The starting design was a 113-residue nanobody directed at the ribosomal silencing factor RsfS from Spirochaetota. All structures and outcomes described here were computed, and none was measured.

Target sequence: MGGTVLDSKAFAYQSAEILAQHKALNVLVMDVHEIAGWADYFVLATSTSSTHMRGLQKHIEEFLDSEKIDLLNRPEVTDDQCWLLMDAQDVIINIMSAEAREFYDLESLWFNAPRFAVTFRGNGI

Starting nanobody: EVQLVESGGGVVQPGGSLRLSCVASRITYRIVLIAWYRQTPGNQRDWLATIHAPGFTQYADSVKGRFTVSRDNAKNTVYLQMNSLRPEDTALYYCRDEGYRYWGQGTLVTVSS

Folding the sequences together gives this model.
Amino acid sequence: MGGTVLDSKAFAYQSAEILAQHKALNVLVMDVHEIAGWADYFVLATSTSSTHMRGLQKHIEEFLDSEKIDLLNRPEVTDDQCWLLMDAQDVIINIMSAEAREFYDLESLWFNAPRFAVTFRGNGI
Amino acid sequence: EVQLVESGGGVVQPGGSLRLSCVASRITYRIVLIAWYRQTPGNQRDWLATIHAPGFTQYADSVKGRFTVSRDNAKNTVYLQMNSLRPEDTALYYCRDEGYRYWGQGTLVTVSS
Repeated sequence: MGGTVLDSKAFAYQSAEILAQHKALNVLVMDVHEIAGWADYFVLATSTSSTHMRGLQKHIEEFLDSEKIDLLNRPEVTDDQCWLLMDAQDVIINIMSAEAREFYDLESLWFNAPRFAVTFRGNGI
Repeated sequence: EVQLVESGGGVVQPGGSLRLSCVASRITYRIVLIAWYRQTPGNQRDWLATIHAPGFTQYADSVKGRFTVSRDNAKNTVYLQMNSLRPEDTALYYCRDEGYRYWGQGTLVTVSS
């Protein structure tokens, strides 16, 4: 069954491109659909400040609105604002400080997942 | 090497409750992402719930509202609170660290009608 909206792969990559367009560092898409059993993709991006993190969140939320996608849960953020998680159905978007990204090391957690770095492509749609 | 051990299973009547525990073998092990699964004979393991290091949680539709996952960092333990149990919840229950992805022995839950 195909969706009438972006499938999870297309959504993951478009979200990653938006993050890269807005200067998130080290944007990465990890394909976990054969591994996790409960999610298809993890998107990782590094923010450089709490203000930058909120800006990235806003851009993703604008994309969700344009695609008429509702989040399953409200975005969650740690008390120290070093990790923001957006559960966009089968795609889990993670915006993290560099320190949190190294500390929690989701990349090593999913070491067997195919992964693809994403750079800005010049169009967000 | 880290090993997770499930416990707390048992026999319970329909409508009852159980709390399962998932304990890491080393106190210094940092739990980043733990998922609960269950399995009936002849079937694949079904995902139930996930908890991330800072406490973020996700649930399968089949258990949302009845099951709650939580963690106690001081005890290096993750819990699955199961309420309003039904006969179809009878299964072998597993916790798994999604980074290491091995299966322990599991803990058996039997809901007898």

Numbering runs sequentially along each chain and follows no antibody scheme. The nanobody gathered L33, W47, T50, Q58 and E98 around target W38, a loop tryptophan. In CDR2, H52, P54 and F56 covered target strand residues W83 and L85 and a neighbouring loop, while Q58 hydrogen-bonded to target D87. CDR1 leaned on target helix residues F103 and L109, and CDR3 reached target I35 and W110. This design was the first lead, and each step modified the best design so far.

Carrying T50W/Q58M, the binder was predicted to bind less well than the starting design. Both original residues had touched target W38. Tryptophan may have crowded that spot, and methionine could not supply glutamine's hydrogen bond to target D87, but the variant had no reliable pose to support either idea.

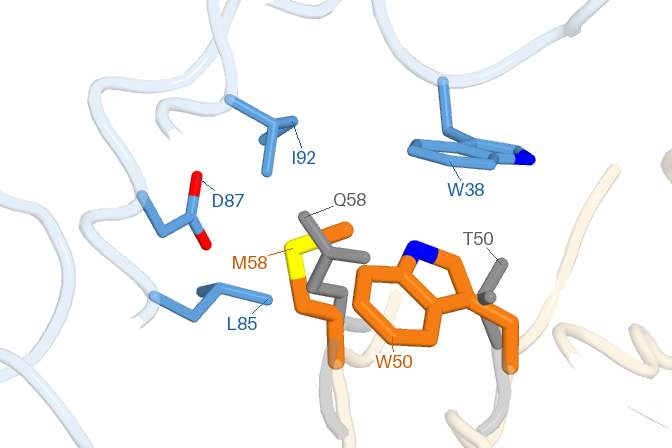
T50W/Q58M is shown near target W38, L85 and D87, with old side chains gray, new ones orange and target residues blue. These views use one predicted model apiece and draw its polar contacts as dashes; the description keeps to bonds found in a majority of the models.

When L33V/G99L was engineered into the binder, the target was predicted to find it a looser partner. L33 in CDR1 had rested on target W38, L109 and W110, while G99 in CDR3 only grazed target L109 and F111. The shorter valine may have fallen short of that hydrophobic patch, although the variant could not be placed with confidence.

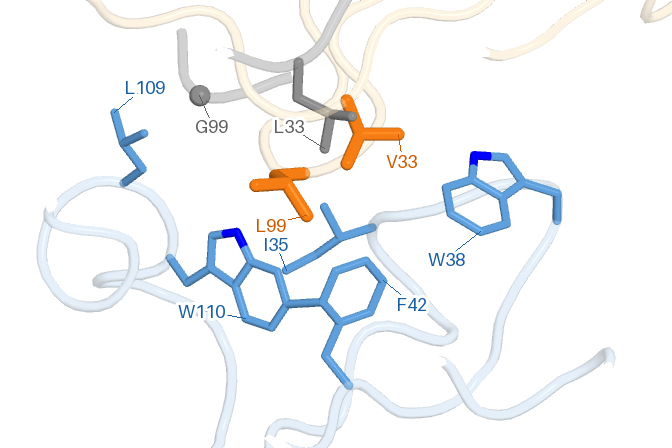
L33V/G99L is shown among target I35, W38, L109 and W110.

For F56R/G99P, predicted affinity declined from the current lead. F56 had spanned target E76, V77, T78, W83 and L85. Arginine exchanged that flat ring for a flexible, charged chain, and proline restricted the CDR3 backbone. Either could have mattered, and the new contacts remained uncertain.

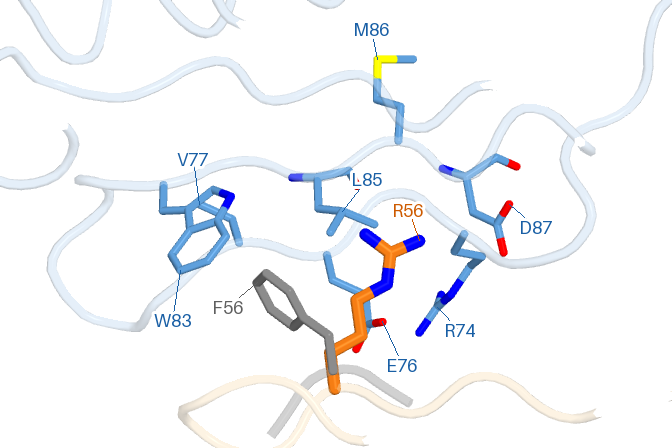
F56R is laid onto the earlier pose, near target E76, V77, W83 and L85.

G99I/R101A was worth a look because it impaired modelled binding. It put a branched side chain on a CDR3 glycine and removed the arginine that had lain against target I35. With no dependable pose, the cause stayed open, and the starting design remained the current lead.

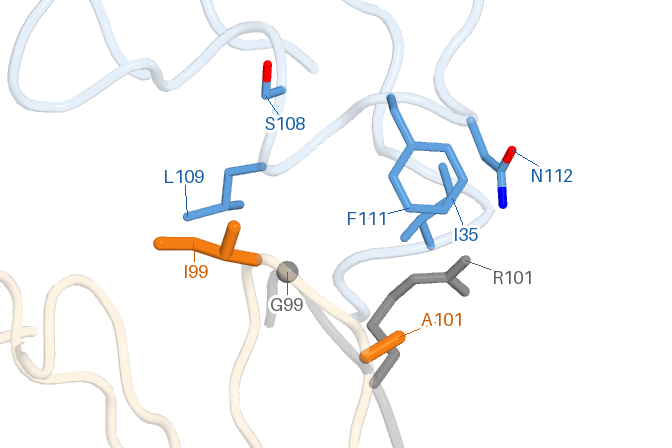
G99I/R101A is laid onto the earlier pose, near target I35, L109, F111 and N112.

Following H52F, the binder was predicted to bind more strongly. Histidine at this CDR2 position had contacted only target L85, whereas phenylalanine also reached target W38, F42 and W83. A fully nonpolar ring plausibly suited this aromatic cluster better. Elsewhere, binder Y37 met target G37 and binder E98 gained a backbone hydrogen bond to target W110, while V32 and Q58 each gave up some packing. H52F was carried forward.

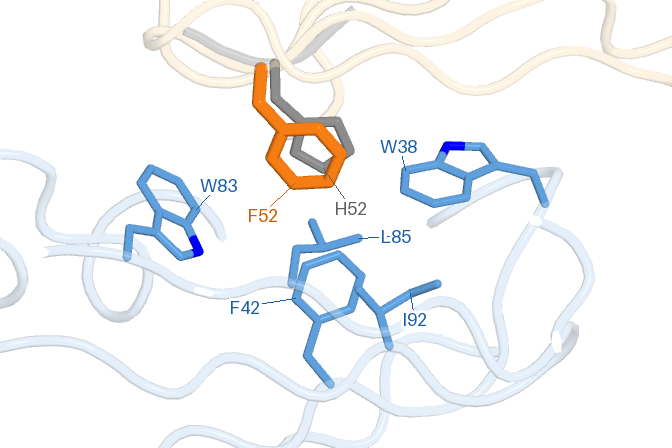
H52F is shown with target W38, F42, W83 and L85.

With Q58R/E98G, the binder ranked above the current lead in predicted binding. Q58 had by then merely rested against target D87. Arginine formed a salt bridge with that aspartate, hydrogen-bonded to the backbones of target W38 and Q89, and lay along target L72. Its reach and positive charge seemed well matched to this polar edge. In CDR3, glycine lost the glutamate's hold on target W110, while framework Y37 moved its hydrogen bond from the backbone of target G37 to that of A36. Arginine offered the more obvious explanation but was never tested alone. Both replacements were kept.

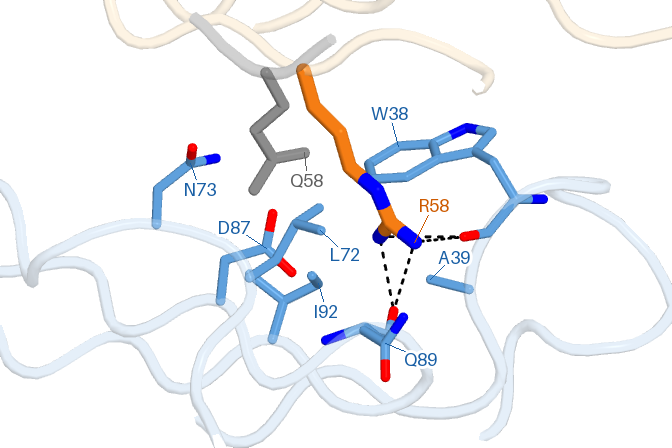
Q58R is shown with target W38, L72, D87 and Q89.

Carrying Y29R/Y100P, the binder was improved in predicted binding over the current lead. Neither tyrosine had held a steady contact. Afterwards, R29 in CDR1 only brushed target L109, and P100 in CDR3 still made no lasting contact. Binder V32 gained target W83 and L109, while binder L33 lost target F42. The direct contacts explained little, so a shift in loop shape was one possibility. The pair joined the lead.

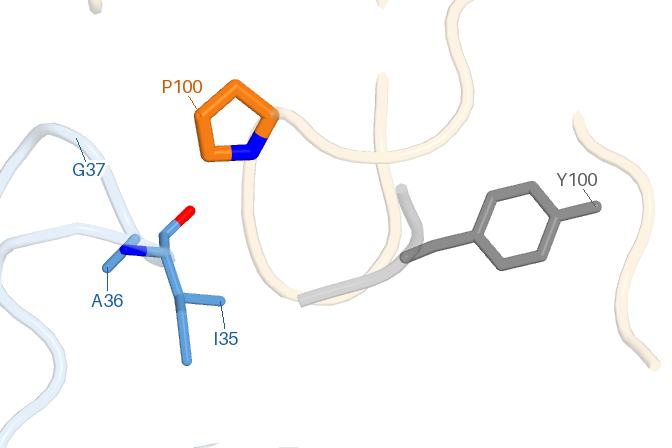
Y100P is shown near target I35, A36 and G37, with the old binder laid onto the new pose.

Once V32I/L33W was built into CDR1, the target was expected to find the binder a looser partner. Isoleucine kept target Y104, L106 and L109 but lost W83. Tryptophan kept target W38 and traded L109 for A36, F42 and W110. New contacts therefore did not guarantee a gain, perhaps because the added bulk disturbed the fit. The pair was dropped.

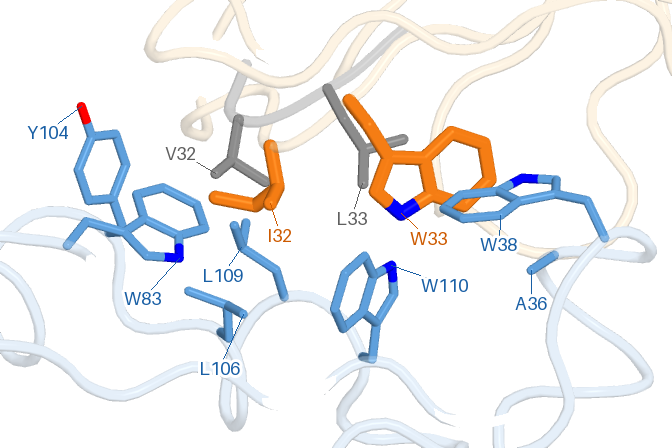
V32I/L33W is shown among target W38, W83, Y104, L109 and W110.

The predicted affinity of F52L/R101Q fell far below that of the current lead. Leucine retained target W83 but lost W38, F42 and L85. R101 had only skimmed target F111 and N112, and glutamine made no steady contact. Together with the H52F result, this pointed to the missing ring as the likelier cause, though the step did not isolate it.

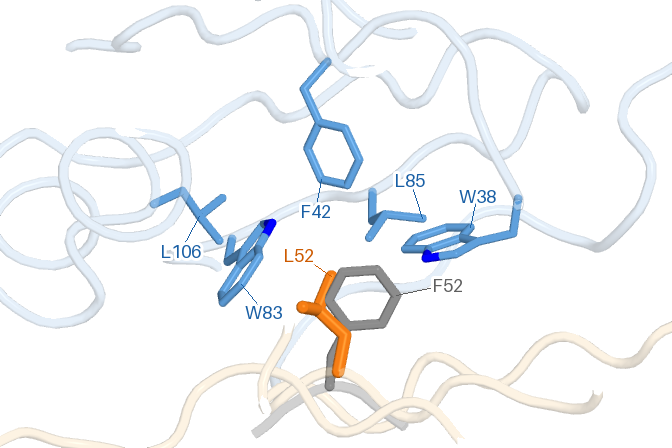
F52L is shown with target W38, F42, W83 and L85.

F56T deserved attention because it greatly impaired predicted binding. Threonine touched target N73, L85 and D87 but gave up E76, V77, T78 and W83. The disturbance spread along CDR2: F52 lost target W83, A53 lost target Y104, and R58 lost its packing against target W38. The phenylalanine apparently both covered a broad surface and helped seat its neighbours.

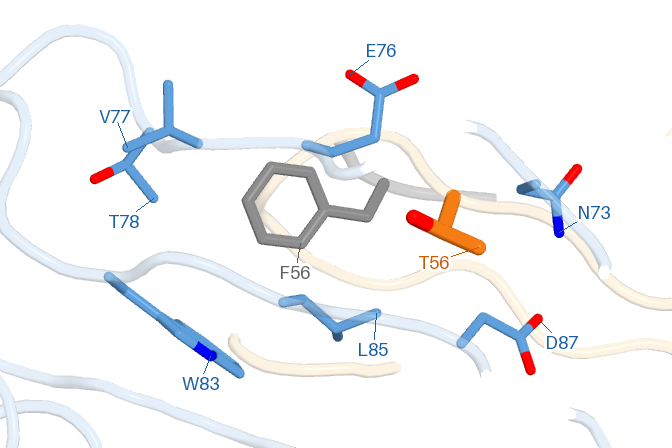
F56T is shown with target N73, E76, W83, L85 and D87.

Following R101L, the binder was predicted to bind about as strongly as before. Arginine's glancing contact with target F111 and N112 disappeared, and leucine found no stable partner. That contact seemed to contribute little, and the current lead stayed in place.

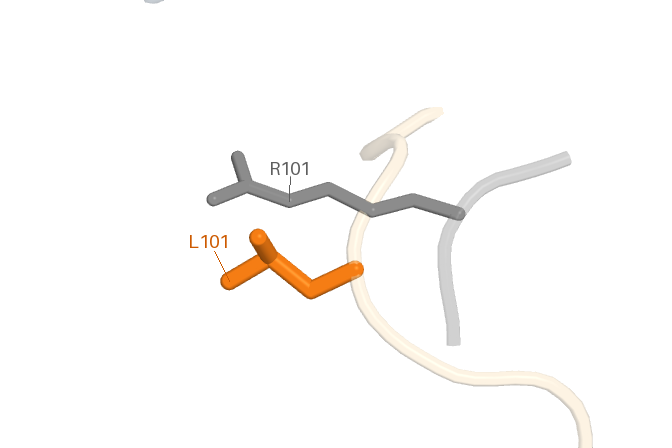
R101L is shown with the old binder laid onto the new pose and no target residue close enough to draw.

With R101F, the binder ranked alongside the current lead in computed binding. Phenylalanine likewise failed to settle on the target, suggesting that a hydrophobic ring helped only where it had a surface to cover. Arginine was retained.

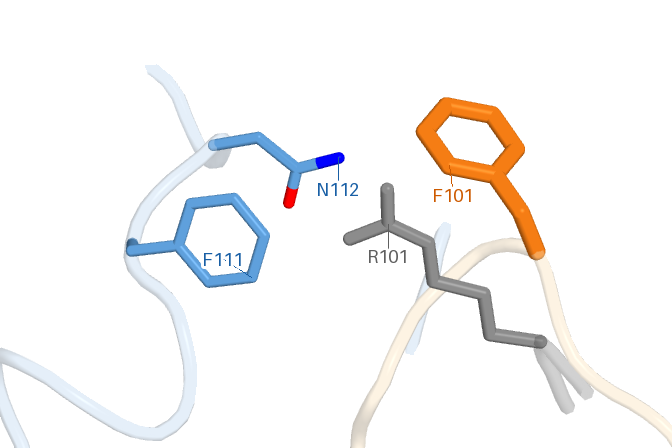
R101F is shown near target F111 and N112.

Carrying P54T, the binder was severely impaired in predicted binding relative to the current lead. Threonine touched target T78 and W83 just as proline had, but binder F56 lost target W83, and a new contact between binder P100 and target N112 did not compensate. Proline's rigidity may have held CDR2 in the shape that presented F56.

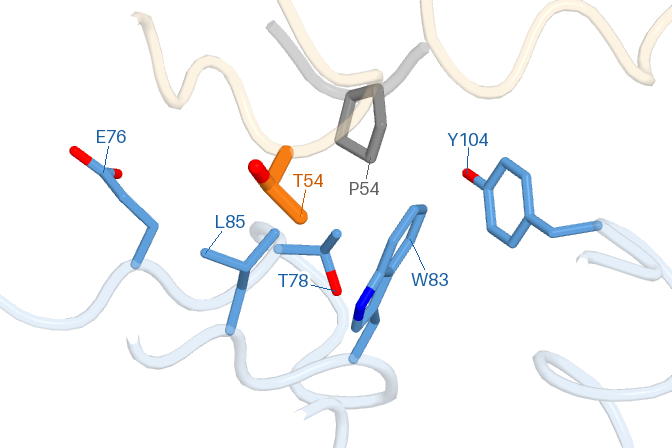
P54T is shown with target E76, T78, W83 and L85.

When A35G/P100A was introduced, the target was predicted to find the binder a looser partner. Binder A35 had lightly touched target W38, glycine lost even that, and position 100 had no steady contact in either form. The contacts hardly explained the decline, though both replacements allowed more backbone freedom, which might have raised the cost of binding.

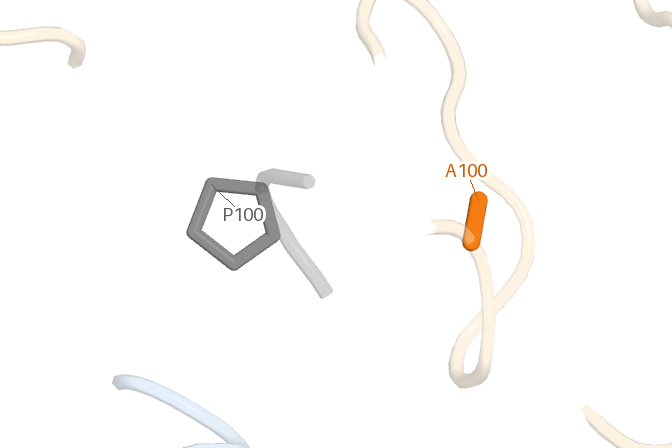
P100A is shown with the old binder laid onto the new pose and no target residue within drawing range.

For F56S, predicted affinity dropped sharply from the current lead. Of the ring's contacts, serine kept only target E76. Binder A53 and P54 picked up nearby contacts, but F52 again lost target W83 and A53 lost target Y104. As with threonine, a small polar side chain seemed unable to stand in for the ring.

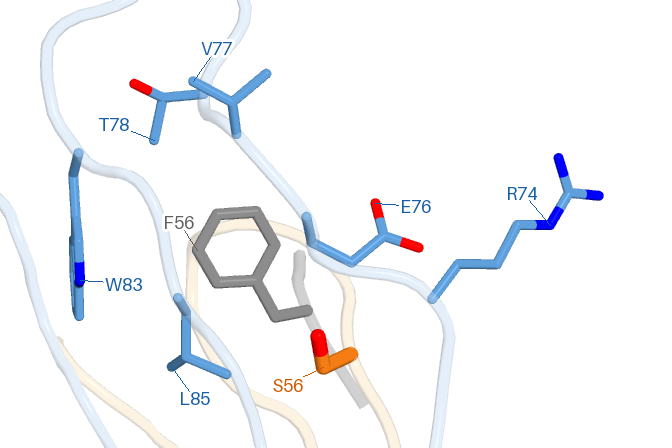
F56S is shown with target E76, V77, T78, W83 and L85.

A35Q/T50V was instructive because it greatly weakened modelled binding. Glutamine turned alanine's faint contact with target W38 into a hydrogen bond, and valine touched that tryptophan as threonine had. However, binder L33 lost target W38, Y37 lost its bond to the backbone of target A36, and R58 lost its packing against target D87. One new hydrogen bond apparently came at the expense of the surrounding fit, and the pair was discarded.

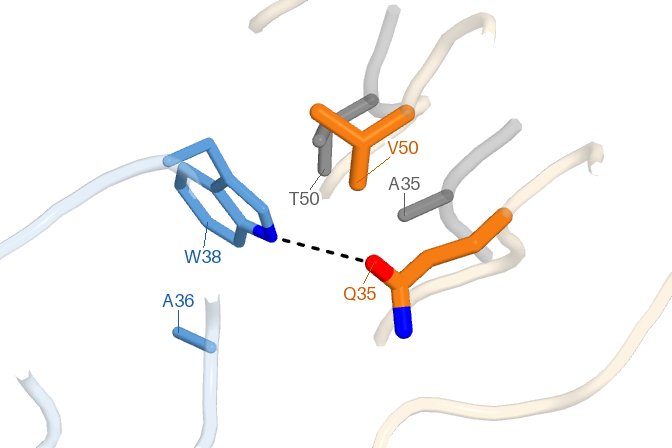
A35Q/T50V is shown beside target A36 and W38.

Following R30L/G99L, the binder was expected to bind about as strongly as before. In CDR1, leucine lay against target F103 and Y104 as arginine had, suggesting that charge was not essential there. L99 reached target L109 and F111, where glycine had made no steady contact, but there was no net gain. Neither replacement was kept.

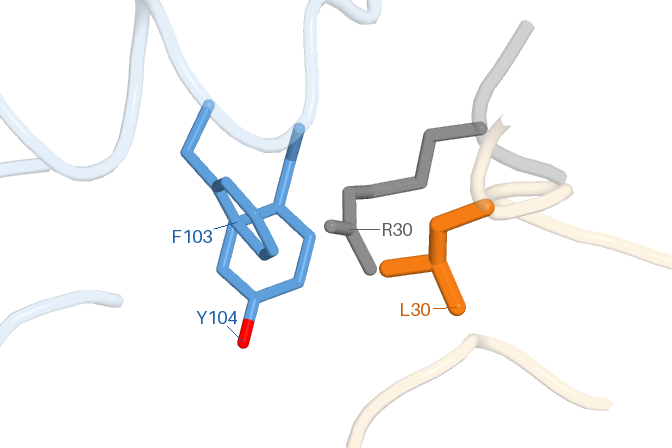
R30L is shown beside target F103 and Y104.

With V32P/G99N, the binder ranked above the current lead in predicted binding. Proline kept valine's contacts with target Y104, L106 and L109, though not W83, and may have stiffened CDR1. Unlike glycine, asparagine nestled against target I35, L109 and W110, and it hydrogen-bonded to target N112 and the backbone of target L109. Binder D97 and R101 also settled onto target L109 and F111, respectively. The amide plausibly anchored CDR3, although the two replacements were not separated. Both were kept.

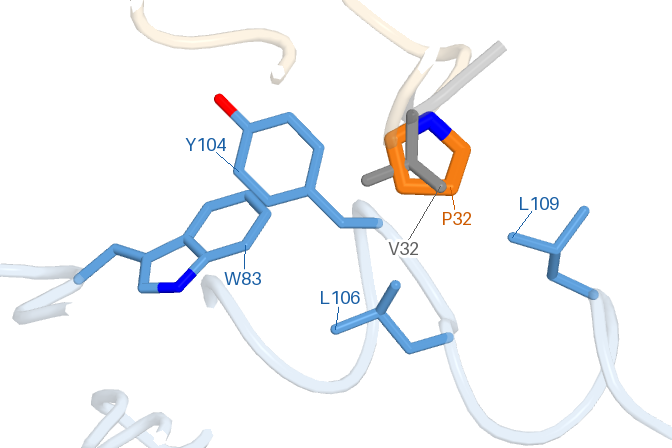
V32P is shown with target W83, Y104, L106 and L109.

The best design overall carried Y29R/V32P/H52F/Q58R/E98G/G99N/Y100P. It was predicted to bind far better than the start, with a confidently modelled interface.

Final nanobody: EVQLVESGGGVVQPGGSLRLSCVASRITRRIPLIAWYRQTPGNQRDWLATIFAPGFTRYADSVKGRFTVSRDNAKNTVYLQMNSLRPEDTALYYCRDGNPRYWGQGTLVTVSS

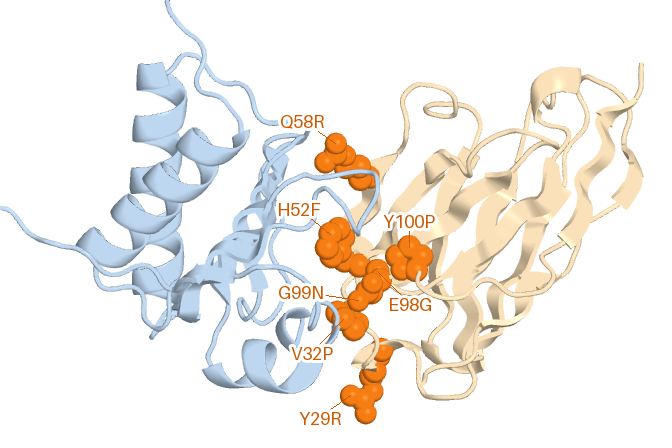
The whole final complex is shown with the target pale blue, the binder pale orange and side chains that differ from the start as orange spheres.

The predictions favoured a binder anchored through CDR2. That meant a phenylalanine at 52 for the cluster of target W38, F42, W83 and L85, another at 56 to span the target's strand and the loop around E76, and a proline at 54 between them. They also favoured arginine at 58, facing target D87, in combination with glycine at 98. Beside the target helix, they preferred compact nonpolar residues, P32 and L33, together with asparagine at 99 to offer hydrogen bonds near target L109 and N112. The R29 and P100 pair helped for less evident reasons, while position 101, and apparently 30, tolerated hydrophobic replacements.

The predictions argued against small polar residues at 56 and against threonine at 54. Less directly, since the evidence came from paired replacements, they also disfavoured losing the ring at 52 and altering binder L33, A35 or T50 around target W38. Extra contacts were of little use when the existing fit was disturbed to make them.